# Fitting a helical minibinder to an HTH HARE-type protein

How can a binder cover exposed hydrophobic side chains while satisfying the charges scattered among them? This site on an HTH HARE-type domain-containing protein from Cyanobacteriota poses that problem, mixing leucines and alanines with glutamates and arginines. The 68-residue minibinder meets it with two helices.

Target sequence: MSSILTKDLKSNLEETRSRLLSERQALIQAAQSEAEAELDKTLQYIEQLLGASGDSAPSAPAASTASPKATKAPAKSKAKAAAPVAAEPKKAKGRKSSKSFDASVLKSEFKSLKAMQAIVEVLGSAKEPLSIDDLIDQIYDPFDPAEMSKARMSVAITTKHAERRGLLKKVQDNPSRFQAV

Starting binder: SREERRRIRRQLIRLYIVLLKAKRFLLRIAYNLSRQEGPDYDFIRRINEIIRDIDIPLDQVEEQIRRV

Predicted complex (target, then binder):
């Protein structure tokens, strides 16, 4: 640890540590409240759907007089939805914007970061190597699909800069996939 | 030696990513707090100060990575 730390870097890291420790409990509480709010929203939505479907009353009349039925064959290929749902539709949905591609379409969570920093952080958090298109989808809000070529070029150039600096590496070809070093 | 430089670079990159993750976490918390009813603006201000202060070691680590 101290072998890579200059005197100034060590001092600044110690100050950062001190400030984070000072706010630690308040930050944990705020994060916990955020997670609880998001969970509550999810549960409310699920309850709304279940109530609307009528399954909340699994009575025989579950509206199913006709000898019902309604022990729904749960085996109906739920497992199969996994692969096709692999979210290819998500990319299509993200392309409906008329916004021009530039720094202003960075997602709000990355607005205070440079594009290279966003790419490195996303790759550092990723569980698997990501392609250029994966990076675009994760760091930018939807923009005009006609500008996808521009976005790919921009992200590819930025990724090359980061690779040259040793922050990430290419681990696959066709398509190119990258991960943090 | 070359192996030592690679080790140092790897450690610096790890630190860089850790600082970025901390910064992003703080940004998310400050943003969500600002959207709540009756925001605690003093707490949000203190969080934003930490975010600003994190940029200092971030820049230092980035410069060191460039030199190694």
């Amino acid at each position: 640890m101290s072998s890579i730390l200059t005197k100034d870097l060590k001092s600044n890291l110690e100050e950062t540590r001190s400030r984070l420790l000072s706010e630690r409990q308040a930050l944990i509480q705020a994060a916990q409240s955020e997670a609880e709010a998001e969970l509550d929203k999810t549960l409310q939505y699920i309850e709304q759907l279940l109530g609307a479907s009528g399954d909340s009353a699994p009575s025989a009349p579950a509206a199913s007089t006709a000898s019902p039925k309604a022990t729904k064959a749960p085996a109906k290929s739920k497992a199969k939805a996994a692969a096709p749902v692999a979210a290819e539709p998500k990319k299509a949905k993200g392309r409906k914007s008329s916004k021009s591609f530039d720094a202003s379409v960075l997602k709000s969570e990355f607005k205070s970061l440079k594009a290279m920093q966003a790419i490195v952080e996303v790759l550092g958090s990723a569980k698997e190597p990501l392609s250029i298109d994966d990076l675009i989808d994760q760091i930018y809000d939807p923009f005009d699909p006609a500008e996808m070529s521009k976005a790919r070029m921009s992200v590819a150039i930025t990724t090359k800069h980061a690779e040259r600096r040793g922050l990430l590496k290419k681990v696959q070809d066709n398509p190119s996939r990258f991960q943090a070093v | 030696s070359r192996e030592e430089r690679r080790r140092i670079r790897r450690q610096l990159i790890r630190l860089y990513i850790v600082l970025l993750k901390a910064k992003r976490f703080l940004l998310r918390i400050a943003y969500n707090l600002s959207r709540q009813e009756g925001p605690d603006y003093d707490f949000i201000r203190r969080i934003n100060e930490i975010i600003r202060d994190i940029d200092i070691p971030l820049d230092q680590v980035e410069e060191q990575i460039r030199r190694v």

All structures and binding outcomes here are computed, not measured. Each mutant is made from and compared with the parent sequence, meaning the best design so far.

## The charged patches and hydrophobic rim

Introducing R24A and F43V is predicted to lower binding sharply. In the parent, Arg24 on helix 1 forms salt bridges with target Glu109 and Glu121, while Phe43 on helix 2 covers target Ala26 and Leu27. The mutant cannot be placed reliably on the target. Lost charge pairing, lost hydrophobic bulk or both could be responsible, and the parent stays.

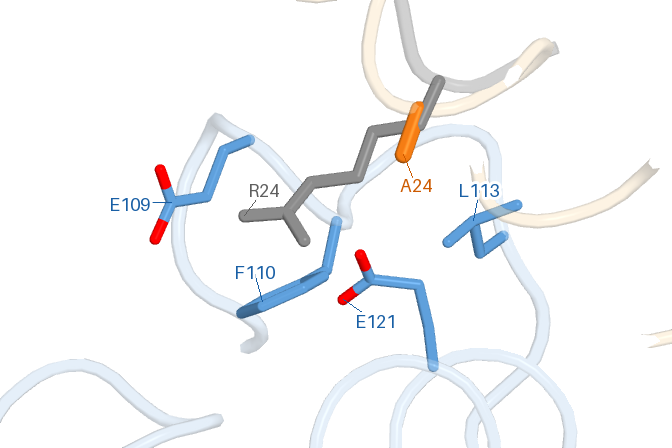
R24A beside target Glu109, Phe110 and Glu121, with the old side chain gray, the new one orange and target residues blue. In every panel, a dashed line is a polar contact in that particular model; only those that persist from model to model count as bonds in the text.

A note on I8W with I50Y: predicted binding goes down. Trp8 touches target Ile4, as isoleucine does. Tyr50 gains a hydrogen bond to target Glu23 but gives up target Leu20, and binder Glu49 loses its salt bridge to target Arg19. The larger rings may fit less comfortably, and neither is kept.

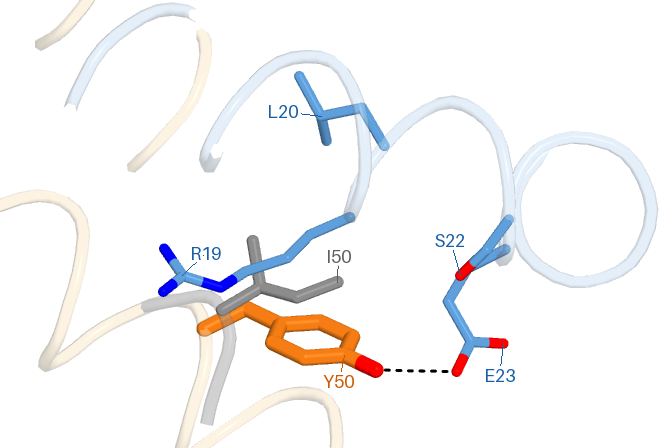
I50Y among target Arg19, Leu20 and Glu23.

It would seem that I13Q with L15V leaves predicted affinity about where it was. The parent's Ile13 rests against target Gly166, Leu167 and Val181, and its Leu15 against target Leu13. Neither replacement holds a steady contact, although binder Gln64 gains a hydrogen bond to target Thr6. The lost packing appears dispensable or compensated, and the parent stands.

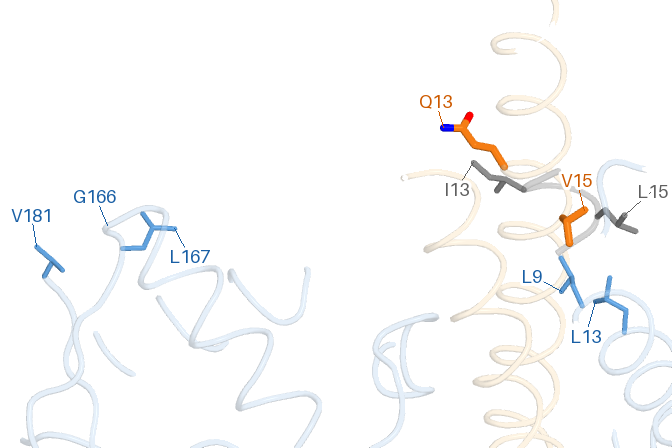
I13Q and L15V with target Leu13, Gly166, Leu167 and Val181.

With L12W and F43W in place, modelled binding is weaker than for the parent sequence. Trp12 reaches target Leu9 as well as Ile4, and Trp43 adds a hydrogen bond to target Glu23. However, binder Ile8 and Gln11 lose target Ile4, and binder Leu15 loses target Leu13. The added bulk may displace neighbours, and the pair is dropped.

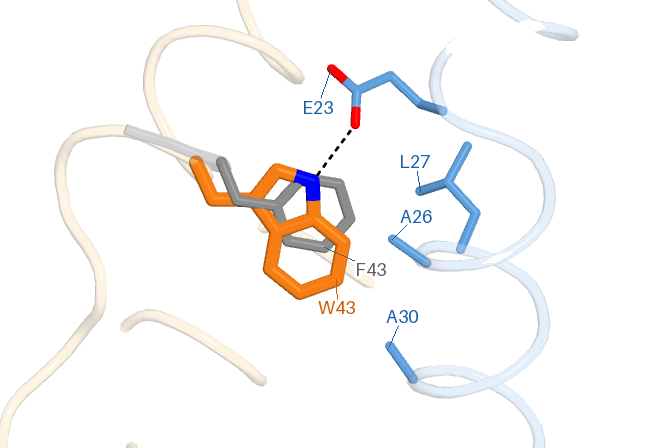
F43W near target Glu23, Ala26 and Leu27, with the parent overlaid on the mutant's pose.

## Around target Leu167 and Leu13

Introducing I13V and E62F is predicted to raise binding. Val13 keeps target Leu167 and Val181 but releases Gly166, while binder Arg9 and Arg10 settle against target Gly166 and Val181, respectively. Phe62 trades a salt bridge to target Arg165 for packing against target Met116, Arg165 and Leu167. Either change could improve the fit here, and both enter the parent sequence.

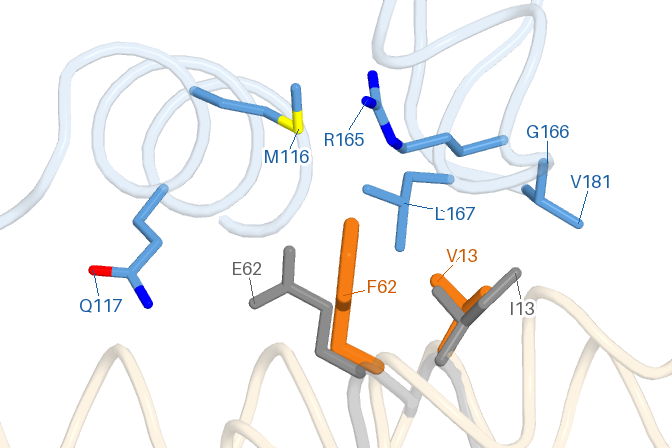
E62F and I13V around target Met116, Arg165, Leu167 and Val181.

A note on L15R with I54E: computed binding goes far down. The parent's Leu15 lies against target Leu13, and its Ile54 against target Thr16. No dependable bound arrangement emerges for the mutant, which is discarded. A plausible cause is the cost of stripping water from charged groups at formerly nonpolar positions.

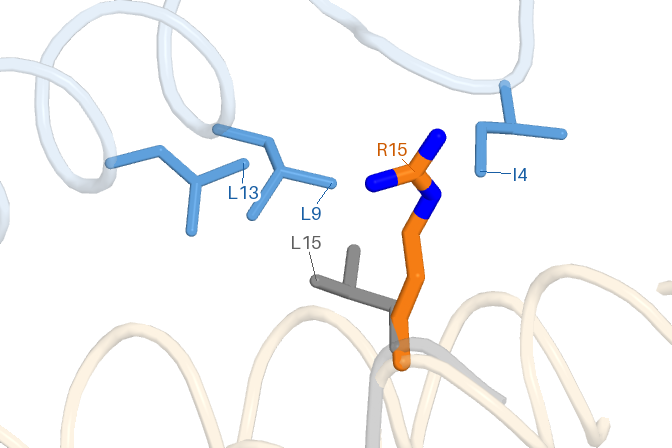
L15R, overlaid on the parent's pose, near target Ile4, Leu9 and Leu13.

## The target's glutamates and loops

It would seem that R24F with R28L leaves predicted affinity lower. In the parent, Arg24 pairs with target Glu121 and Arg28 with target Glu34. Neither hydrophobic replacement finds a lasting partner, and the binder shifts, losing contacts around target Leu167 and Val181. The salt bridges probably help hold helix 1 in register, and both arginines stay.

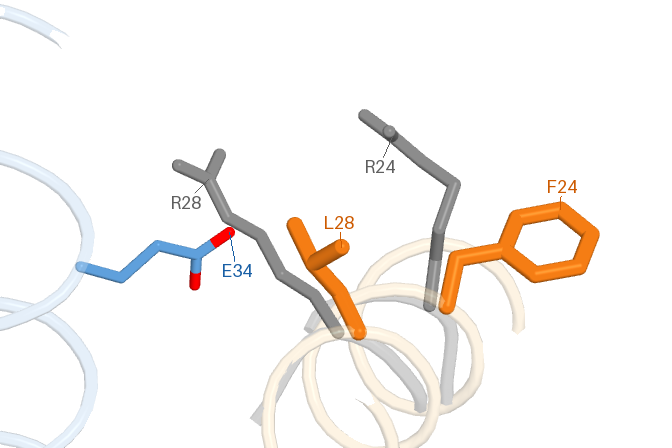
R24F and R28L with target Glu34, the parent overlaid on the mutant's pose.

With I65Q in place, predicted binding is about the same as for the parent sequence. Glutamine leans on target Leu167 as isoleucine does, with some contacts gained and others lost elsewhere. This position near the end of helix 2 seems to tolerate a polar group, but the change is not adopted.

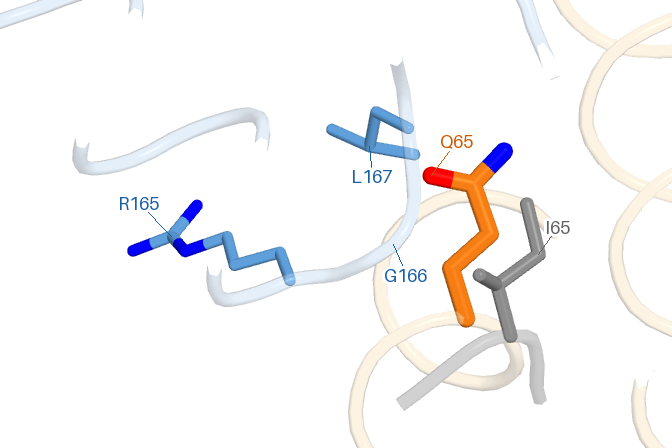
I65Q beside target Arg165, Gly166 and Leu167.

Introducing L27H is expected to raise binding. Histidine, like leucine, sits against target Ser112. Elsewhere, binder Arg24 gains a hydrogen bond to the backbone of target Glu109, binder Gln64 bonds to target Thr6, and binder Ile65 reaches target Gly166. A polar ring may suit the largely polar loop around target Ser112 better than leucine does. His27 joins the parent sequence.

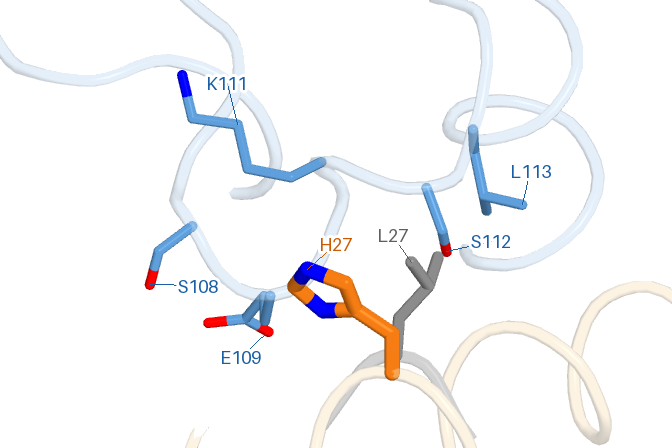
L27H against the target loop containing Glu109, Lys111 and Ser112.

## Along the target's N-terminal helical region

A note on I29F: modelled binding goes down. Phenylalanine meets the same target residues as isoleucine: Leu27, Ala30 and Ala31. Farther off, binder Arg24 loses its backbone hydrogen bond to target Glu109 and its packing against target Leu113 and Glu121. The ring may nudge helix 1 out of position, so Ile29 stays.

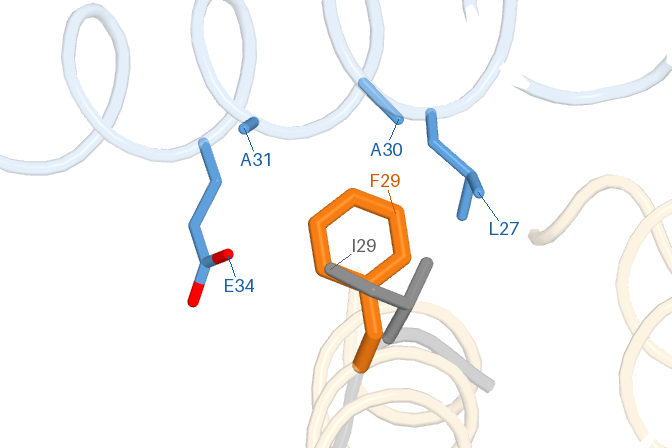
I29F facing target Leu27, Ala30 and Ala31.

It would seem that I17Q with F43L leaves computed affinity much lower. The parent's Ile17 sits on target Val120, which Gln17 only grazes. Leu43 retains target Ala26 but loses the ring's contacts with target Glu23 and Leu27. Both changes thin the hydrophobic packing, so either could explain the drop, and neither is carried forward.

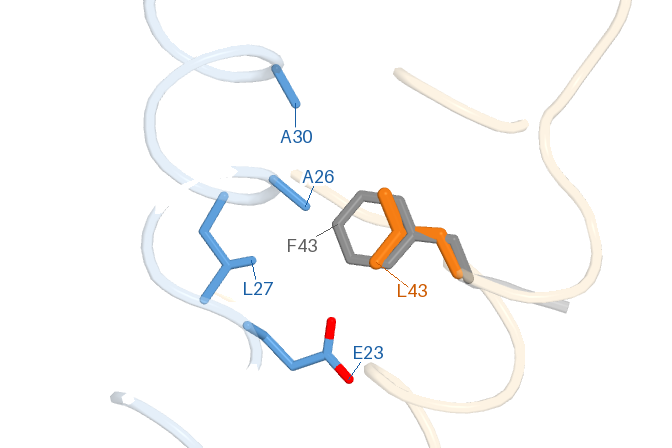
F43L beside target Glu23, Ala26 and Leu27.

With R9Y and F43M in place, predicted binding is far weaker than for the parent sequence, which is retained. Binder Arg9 normally lies along target Gly166 and Val181, and binder Phe43 across target Glu23, Ala26 and Leu27. Flexible methionine may be a poor substitute for a flat ring, but the mutant's placement is too uncertain to read contacts from, and Tyr9 could also be responsible.

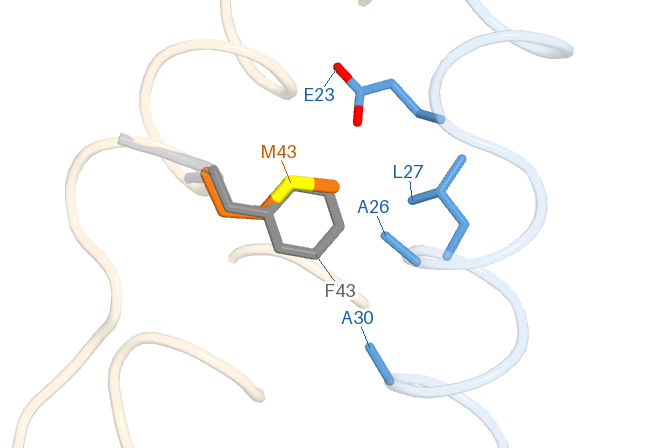
F43M, overlaid on the parent's pose, near target Glu23, Ala26 and Leu27.

Introducing E49D and Q60Y is predicted to lower binding. Either acid at binder position 49 only brushes target Arg19. Tyr60 keeps target Leu9 and reaches Thr6 and Asp8, swapping glutamine's hydrogen bond to target Asn12 for one to Thr6. That swap is the more visible difference, though its effect is not isolated. Both changes are set aside.

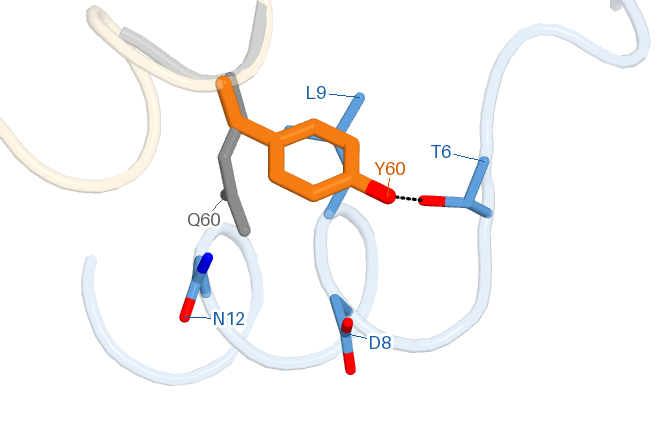
Q60Y among target Thr6, Asp8, Leu9 and Asn12.

## Where helix 1 meets the target's C-terminal region

A note on R24K with F62E: predicted binding goes up. Lys24 keeps the salt bridges to target Glu109 and Glu121 and the packing against target Phe110 and Leu113. It lies against Glu109 instead of bonding to its backbone. Glu62 gives up the ring's packing and restores the salt bridge to target Arg165. Both offer complementary charge and enter the parent sequence, though their contributions cannot be separated.

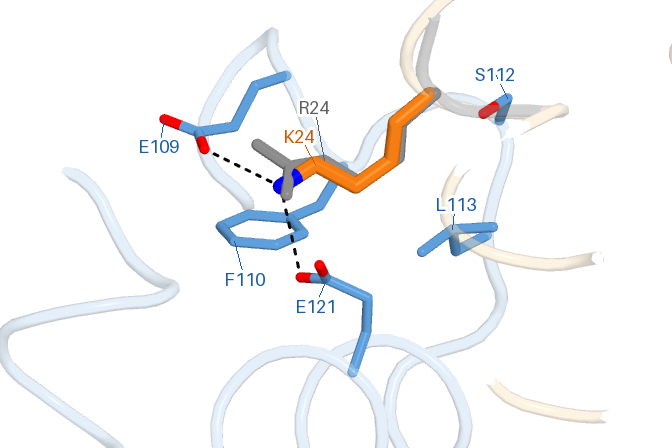
R24K among target Glu109, Phe110, Leu113 and Glu121.

It would seem that L26I with H27L leaves modelled affinity far lower. Ile26 keeps target Leu27 but loses target Leu20, while the binder's new Leu27 touches target Lys111 as well as Ser112. Binder Ile29 and Ile54 also lose packing. Removing histidine undoes a favorable change, and isoleucine's branching near the backbone may add to the cost. The parent stands.

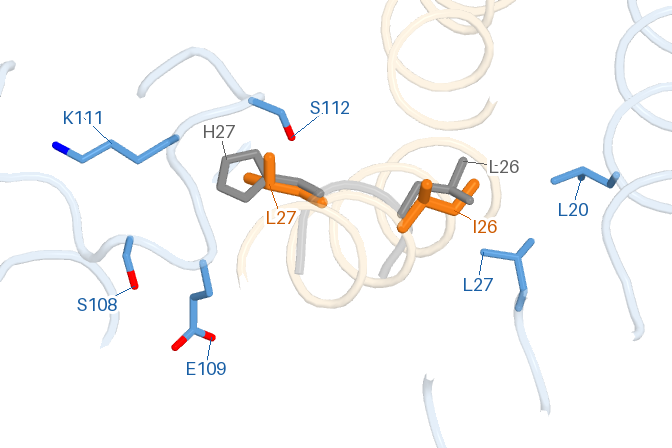
H27L and L26I with target Leu20, Leu27, Lys111 and Ser112.

With V13I in place, computed binding is weaker than for the parent sequence. Both side chains touch target Leu167 and Val181, but with isoleucine, binder Arg9 and Arg10 lose Val181. The smaller valine seems to let its neighbours approach, and it stays. This single change suggests that Val13 contributes to the earlier gain from I13V with E62F.

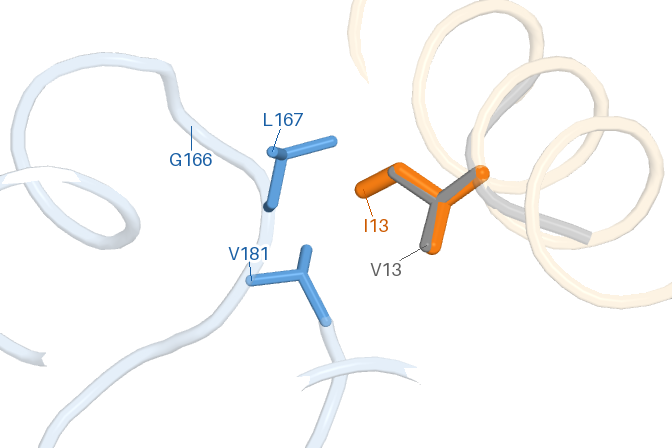
V13I beside target Gly166, Leu167 and Val181.

Introducing K21R is expected to leave binding essentially unchanged. Binder Lys21 rests against target Glu121. Arginine adds a salt bridge there, plus hydrogen bonds to target Ser125 and the backbone of target Gly124. These contacts do not explain the flat result, though exposed polar bonds often just replace bonds to water. Lys21 remains.

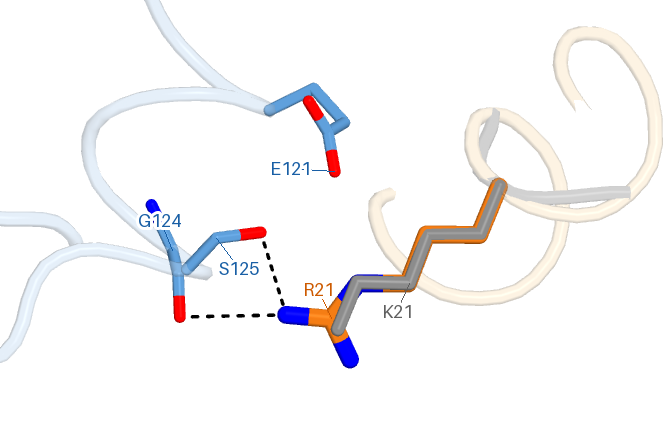
K21R near target Glu121, Gly124 and Ser125.

## The whole interface

The best design of the series differs from the start by I13V, R24K and L27H. It is predicted to bind far better, with a confidently modelled interface.

Best sequence: SREERRRIRRQLVRLYIVLLKAKKFLHRIAYNLSRQEGPDYDFIRRINEIIRDIDIPLDQVEEQIRRV

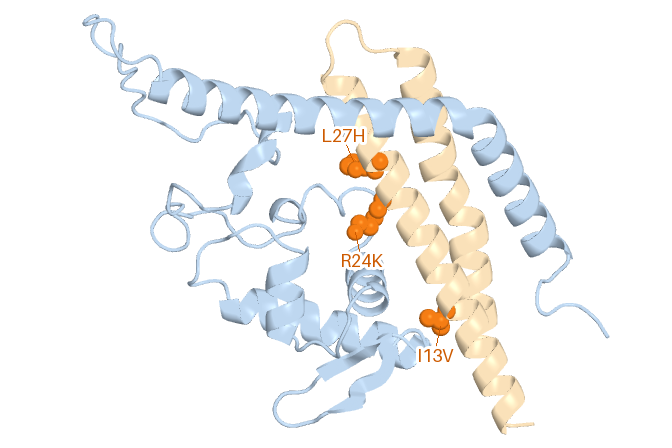
The final complex, with the target pale blue, the binder pale orange and side chains that differ from the start as orange spheres.

On binder helix 1, the predictions favor compact valine at 13, histidine at 27 and isoleucine over phenylalanine at 29, each supported by a single change. Paired changes point to complementary charges: Lys24 between target Glu109 and Glu121, Arg28 by target Glu34, and, less certainly, Glu62 by target Arg165. They also favor keeping the binder's hydrophobic Ile17, Leu26, Phe43, Ile50 and Ile54, along with Gln60 for its hydrogen bond to target Asn12.

The predictions argue against removing positive charge opposite the target's glutamates, putting charges into the nonpolar face, or enlarging its aliphatic residues into rings. Binder positions 21 and 65 appear more forgiving. Overall, they favor side chains that match the local chemistry and leave their neighbours room to reach the target.